# Design review of a minibinder against an Opitutaceae PBP domain-containing protein

Target, the PBP domain-containing protein from Opitutaceae (possibly a single domain of it): MKTLLLMLALAASLGIARGQEVAFVVHPAVAESAVSAADIKNILLGTKTKWSSGPLRLVVQTDGAVHAKVIQQYAQRSPDQFDKYWKKQVFTGKGTMPAAAKNDAEVIAFVASTPGAFGYLAAASVTDKVKLLEVK

Starting binder: DEEFLGVSAREIVEVWERQERRGLAPKDPRSRRMYRLLKLAAEGRLSERERRELGELIREHRAAIEFLVEEVKEERRRR

Every structure and outcome described here was computed, and none was measured.

## The binder's loop and helix 3

Round 1 applied P26→R + E74→I to the starting design, the initial reference, and the result ranked lower. In the binder's loop, P26 had rested against target F91. Arginine kept that contact, reached target G93 and hydrogen-bonded to the target backbone at V90 and F91. On helix 3, however, isoleucine gave up the salt bridge from E74 to target K84. That loss may have outweighed the new bonds, although binder E70 picked up a bridge to K84 and neither mutation was tested alone.

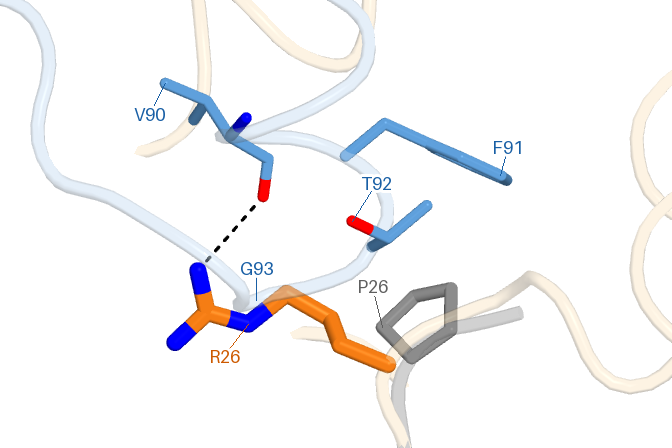
P26→R beside target V90, F91, T92 and G93, with the old side chain in gray, the new one in orange and target residues in blue. The close-ups each come from a single predicted structure, whose polar contacts are dashed; the text follows the consensus of the predictions, so the two can differ.

Round 2 tried A64→G on helix 3, and computed binding was essentially unchanged. The alanine methyl had lain against target F91, whereas glycine only grazed target K87, V90 and F91. Binder A25 gained contact with F91, perhaps offsetting the loss. The reference kept its alanine.

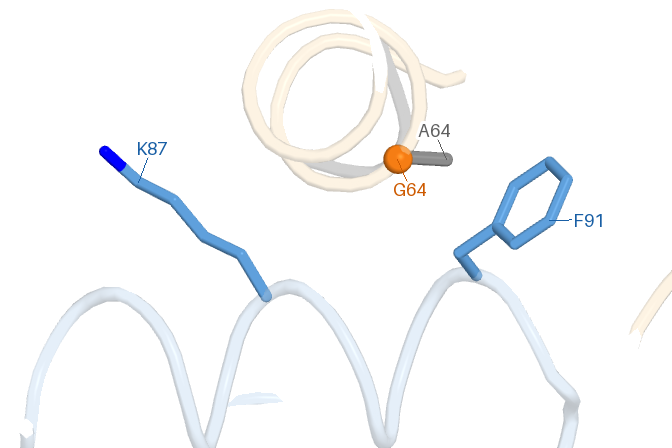
A64→G next to target K87 and F91.

In round 3, E70→D ranked about level with the reference and was not kept. The shorter acid preserved the salt bridge to target K87 and still sat near the like charge of target D83, so the electrostatic balance probably changed little. Binder A63 lost its contact with target M97 at no evident cost.

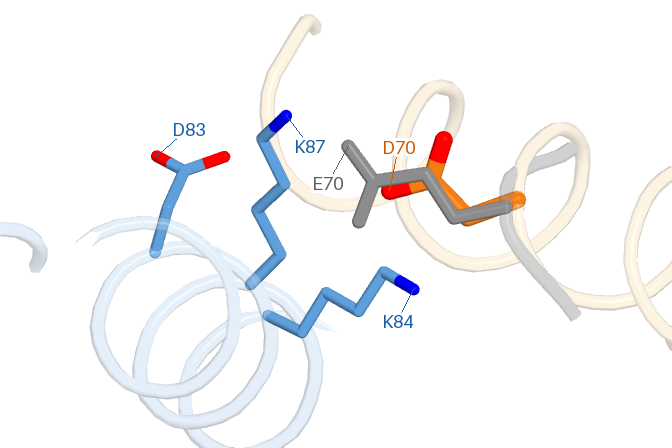
E70→D with target D83, K84 and K87.

Round 4 introduced A64→L, and computed binding went down sharply. The binder could no longer be placed reliably on the target, leaving no new contacts to interpret. Since alanine already touched target F91, a likely explanation was that leucine had too little room there.

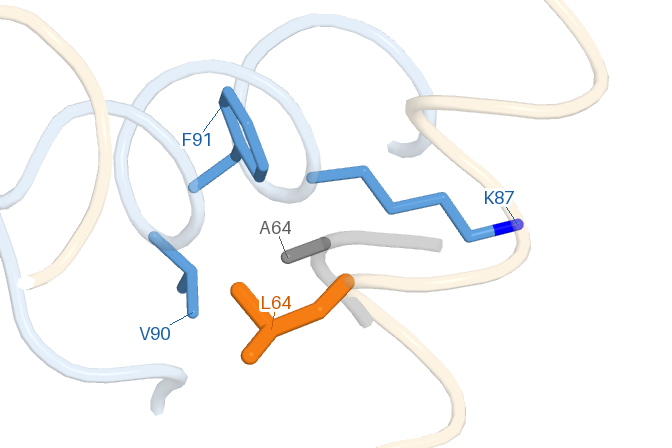
A64→L shown with target K87, V90 and F91.

With A25→Q + E66→R, round 5 ranked far lower, and its binding mode was uncertain. Loop residue A25 had only brushed target F91, but E66 on helix 3 had both lain along target K87 and formed a salt bridge with it. Putting a positive charge opposite that lysine was the more plausible cause, though the glutamine could have contributed.

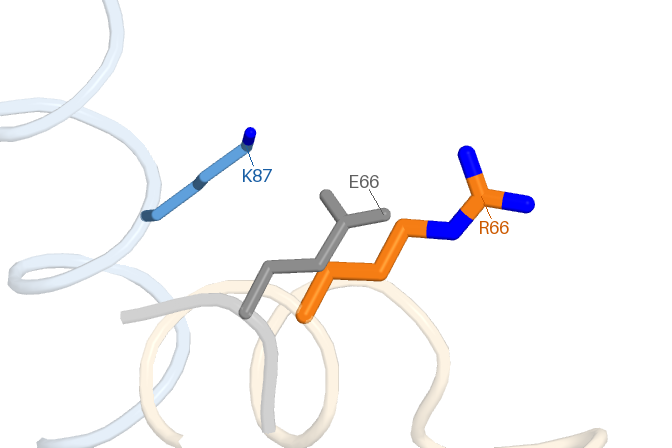
E66→R shown with target K87.

Round 6 combined A64→M + E66→L and was predicted to bind far more weakly. Again no dependable arrangement of the complex emerged. Methionine may have crowded target F91, while leucine removed the charge that had paired with target K87. The two effects could not be separated.

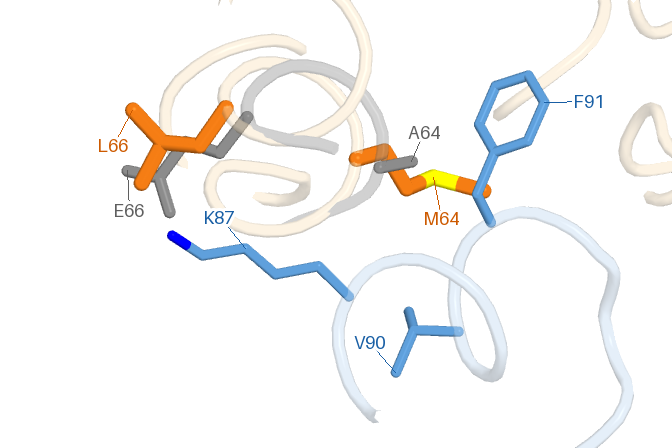
A64→M + E66→L with target K87, V90 and F91.

Round 7, A63→V + E70→N, ranked far below the reference. On helix 3, A63 had touched target V90 and M97, and valine touched K87 and V90 instead. Neutral asparagine lost the salt bridge to target K87 and made only glancing contact with it and K84. The missing charge could have been responsible, as could the β-branched valine, which suits a helix less well than alanine.

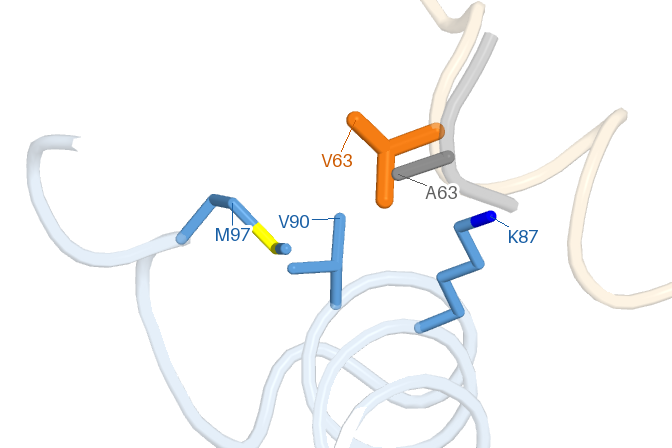
A63→V among target K87, V90 and M97.

## Helices 1 and 3 of the binder

Round 8 brought in R22→K + V72→A, and computed binding went up. Neither position 22 on helix 1 nor position 72 on helix 3 held a lasting contact with the target, before or after, so the contacts did not explain the gain. Both mutations were carried forward in the new reference.

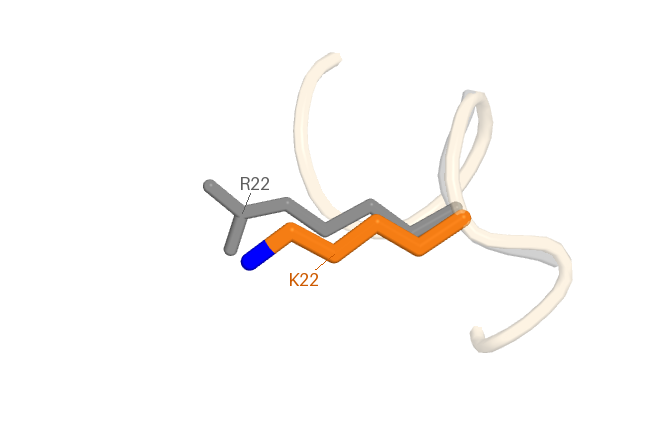
R22→K, with no target residue near enough to be drawn.

In round 9, the design with Q19→Y was predicted to bind more tightly. From helix 1, glutamine had touched only target F91, whereas tyrosine lay against target K88, F91 and T92. Its broad, rigid ring probably covered more of this surface, including the hydrocarbon stretch of the lysine side chain. As the sole mutation, it could be credited with the gain, and it joined K22 and A72 in the reference.

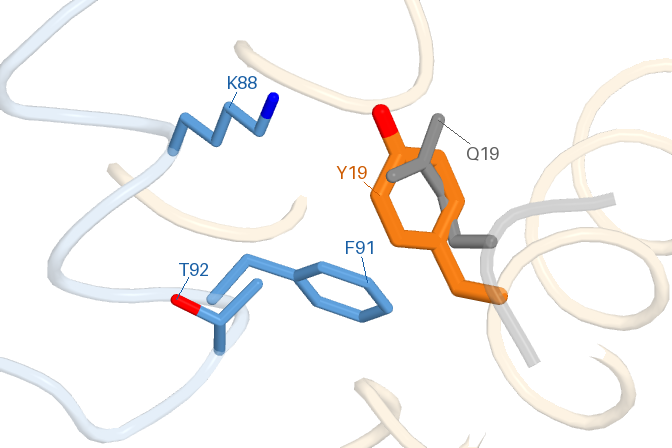
Q19→Y facing target K88, F91 and T92.

Round 10 repeated A64→G on this updated reference, and the ranking hardly moved. As before, firm contact with target F91 gave way to faint contact with K87, V90 and F91. The methyl group appeared dispensable, but glycine offered no advantage and was not adopted.

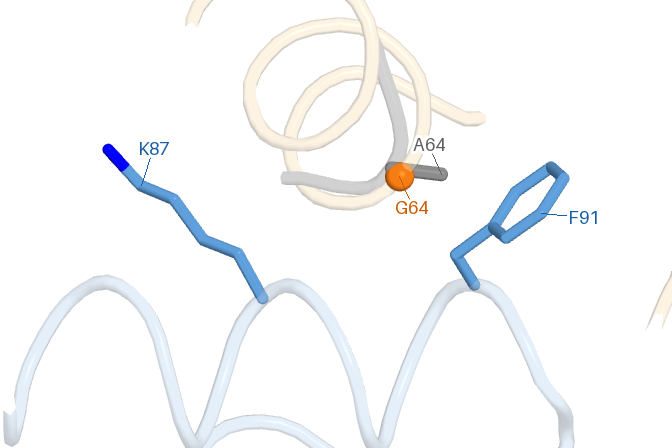
A64→G alongside target K87 and F91.

Round 11 tested A64→V, which ranked lower. Valine kept the contact with target F91 and added one with V90, so touching more of the target did not by itself help. Together with the leucine result, this suggested a space too tight for side chains larger than alanine.

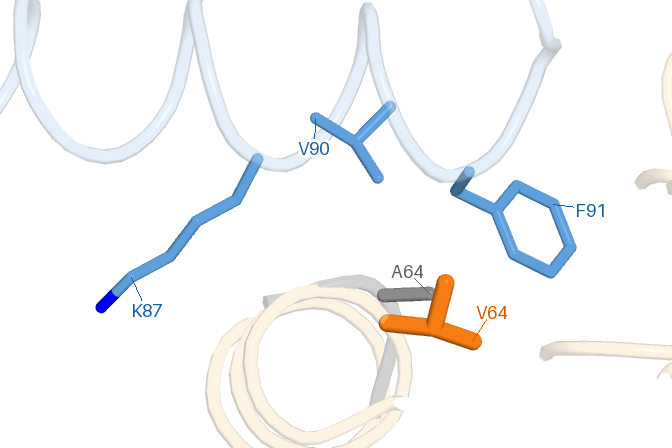
A64→V beside target K87, V90 and F91.

For A64→G + K73→R in round 12, computed binding held steady and the reference stood. Glycine again loosened the contact with target F91. Farther along helix 3, position 73 had no stable target partner as either lysine or arginine, and the exchange preserved its charge.

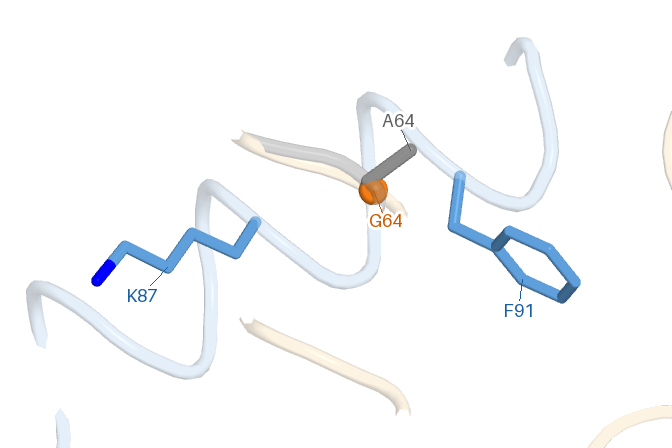
A64→G near target K87 and F91.

## The binder's loops and the edge of the site

Round 13 made L24→I + A25→E, and predicted binding weakened. Loop residue L24 had skimmed target T92 and K94, while isoleucine skimmed only T92. Position 25 had no persistent target contact in either form. Binder Y19 also lost its contact with target K88, hinting that the altered loop disturbed its surroundings, but these small shifts did not clearly account for the drop.

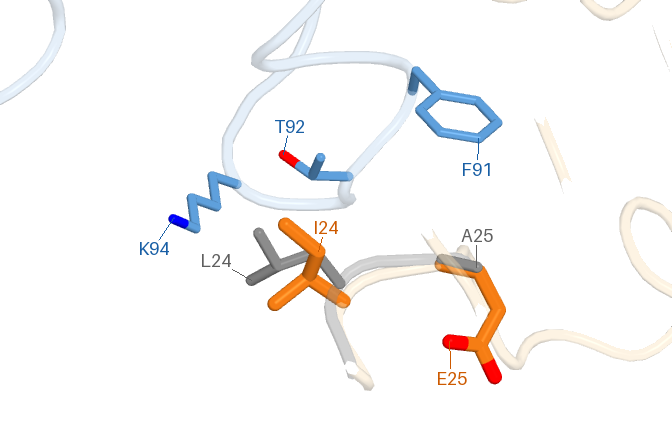
L24→I + A25→E with target F91, T92 and K94.

Round 14 paired A25→G + A64→G and ranked on a par with the reference, which was retained. Loop position 25 still did not engage the target, and G64 made its usual light contact with target K87, V90 and F91. Any flexibility added by the two glycines carried no apparent net penalty.

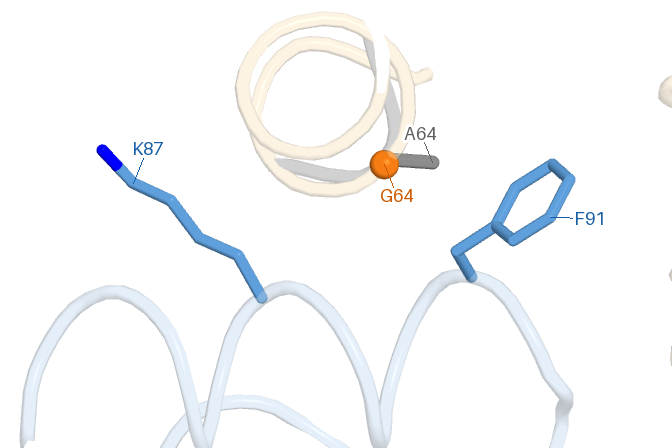
A64→G viewed with target K87 and F91.

In round 15, L5→Q left computed binding about where it was and was not carried forward. Neither side chain made sustained contact with the target, which may explain why this loop position accepted a polar residue in place of a hydrophobic one.

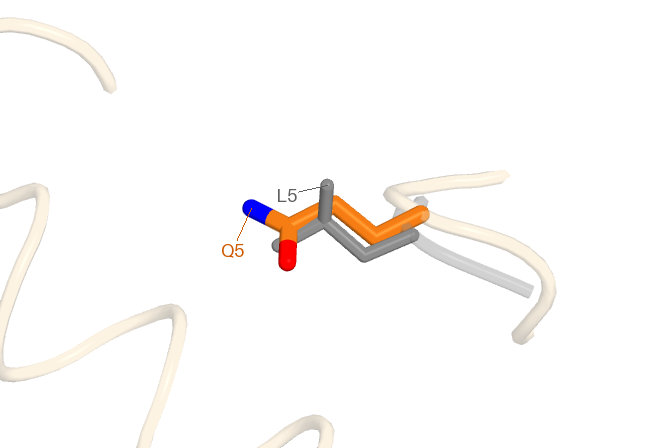
L5→Q, with no target residue within drawing distance.

## Side chains around target F91, T92 and K84

Round 16 made F67→Y on helix 3, with no appreciable change in rank. Tyrosine lay against the same target residues as phenylalanine, namely K84, K87, K88 and F91, suggesting that the shared ring did the work. Binder Y19 lost contact with target K88, so that loss did not always accompany weaker predicted binding. F67 stayed in the reference.

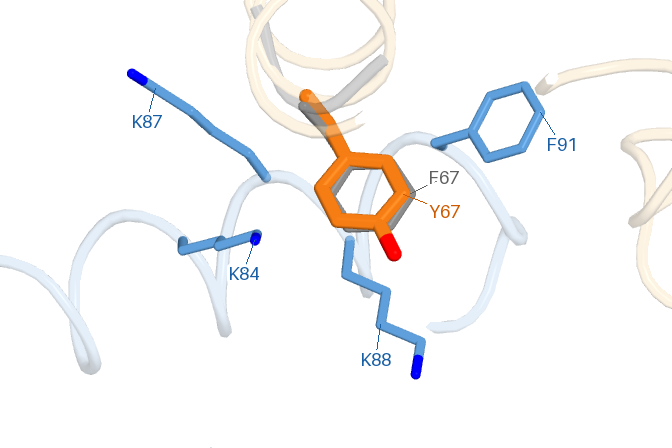
F67→Y among target K84, K87, K88 and F91.

Round 17, W16→Y on helix 1, was predicted to bind about as tightly as the reference and was set aside. The smaller ring still met target F91. Binder Y35 also came into contact with F91, possibly making up for the lost bulk, while binder Y19 no longer rested on target K88.

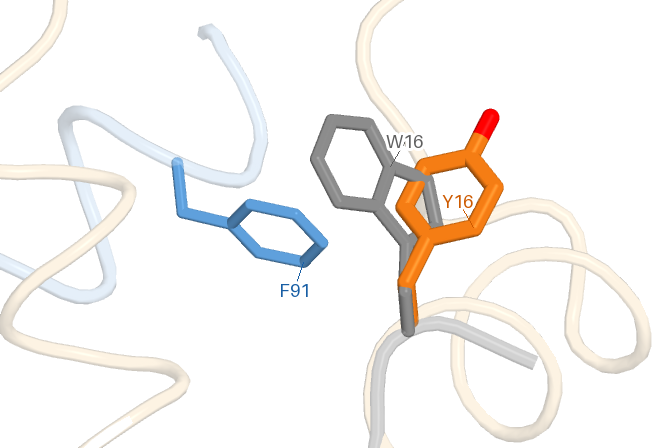
W16→Y next to target F91.

With L24→M in round 18, the ranking was much the same. The flexible methionine settled against target T92, where leucine had only brushed T92 and K94. Closer contact from this loop seemed to add little, and leucine remained.

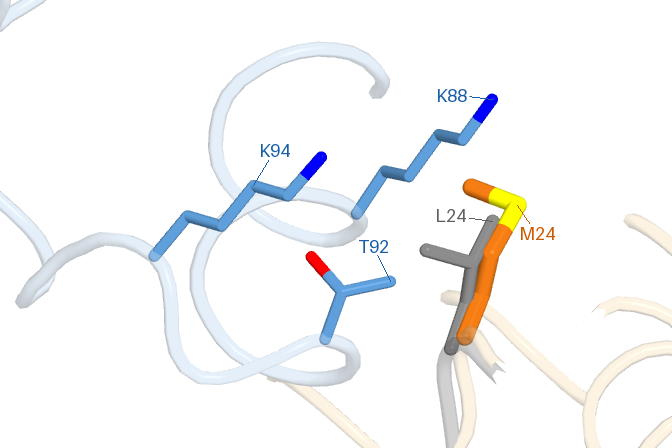
L24→M with target K88, T92 and K94.

Round 19 applied L68→Q + E74→M to helix 3, and computed binding went down. Glutamine still touched target F91 but offered the ring a polar amide in place of leucine's hydrocarbon. Methionine lost the salt bridge to target K84 and scarcely reached that residue. Either could have mattered. Both rounds that removed E74 ranked lower, but each included another mutation.

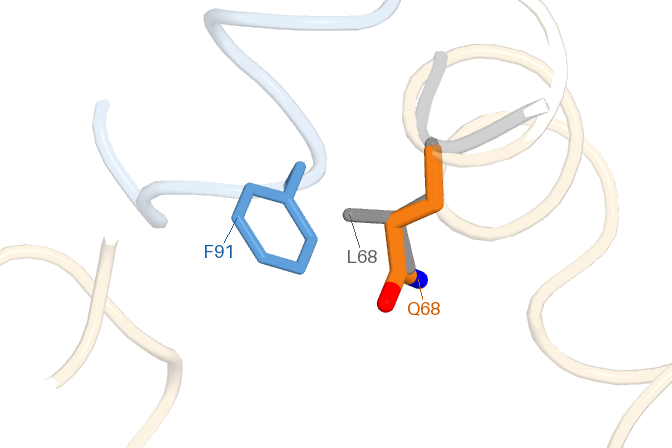
L68→Q beside target F91.

## The interface as a whole

The best design came from round 9 and carried R22→K + V72→A + Q19→Y. It ranked higher than the starting binder, and its interface was modelled with confidence.

Final binder: DEEFLGVSAREIVEVWERYERKGLAPKDPRSRRMYRLLKLAAEGRLSERERRELGELIREHRAAIEFLVEEAKEERRRR

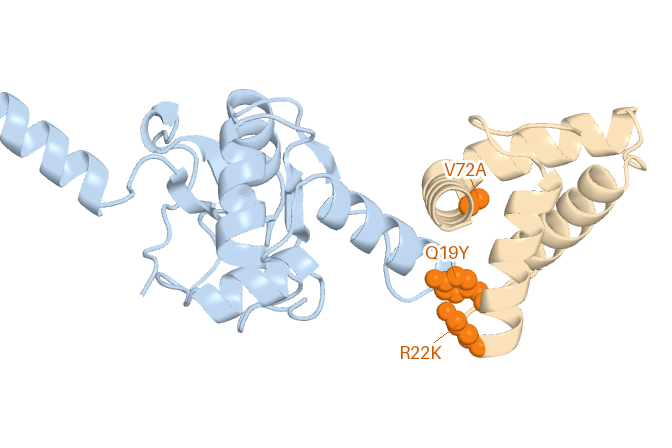
The whole final complex, with the target in pale blue, the binder in pale orange and the side chains that differ from the start as orange spheres.

The predictions favored a binder that surrounded target F91 with aromatic and nonpolar side chains, supplied here by W16, Y19, P26, A64, F67 and L68. Tyrosine at binder position 19, which also reached target K88 and T92, was the only single mutation to raise computed binding. Positions 16 and 67 each tolerated tyrosine, though nonaromatic residues went untested. Position 64 needed to stay small: alanine and glycine were comparable, valine ranked lower and leucine far lower. Binder K22 and A72 helped as a pair, for no visible reason.

Around that core, the predictions favored acids facing the target's lysines, with binder E66 and E70 opposite K87, and binder E71 and E74 opposite K84. Aspartate served about equally at position 70, and E71 was never varied. Every design that lost an acid at 66, 70 or 74 ranked lower, although always with a second mutation present. With the same caveat, the results supported keeping binder A63 against target V90 and M97, and keeping L68 nonpolar. The main changes to avoid were added bulk at position 64 and, less certainly, neutralizing or reversing the acids along the binding face of helix 3.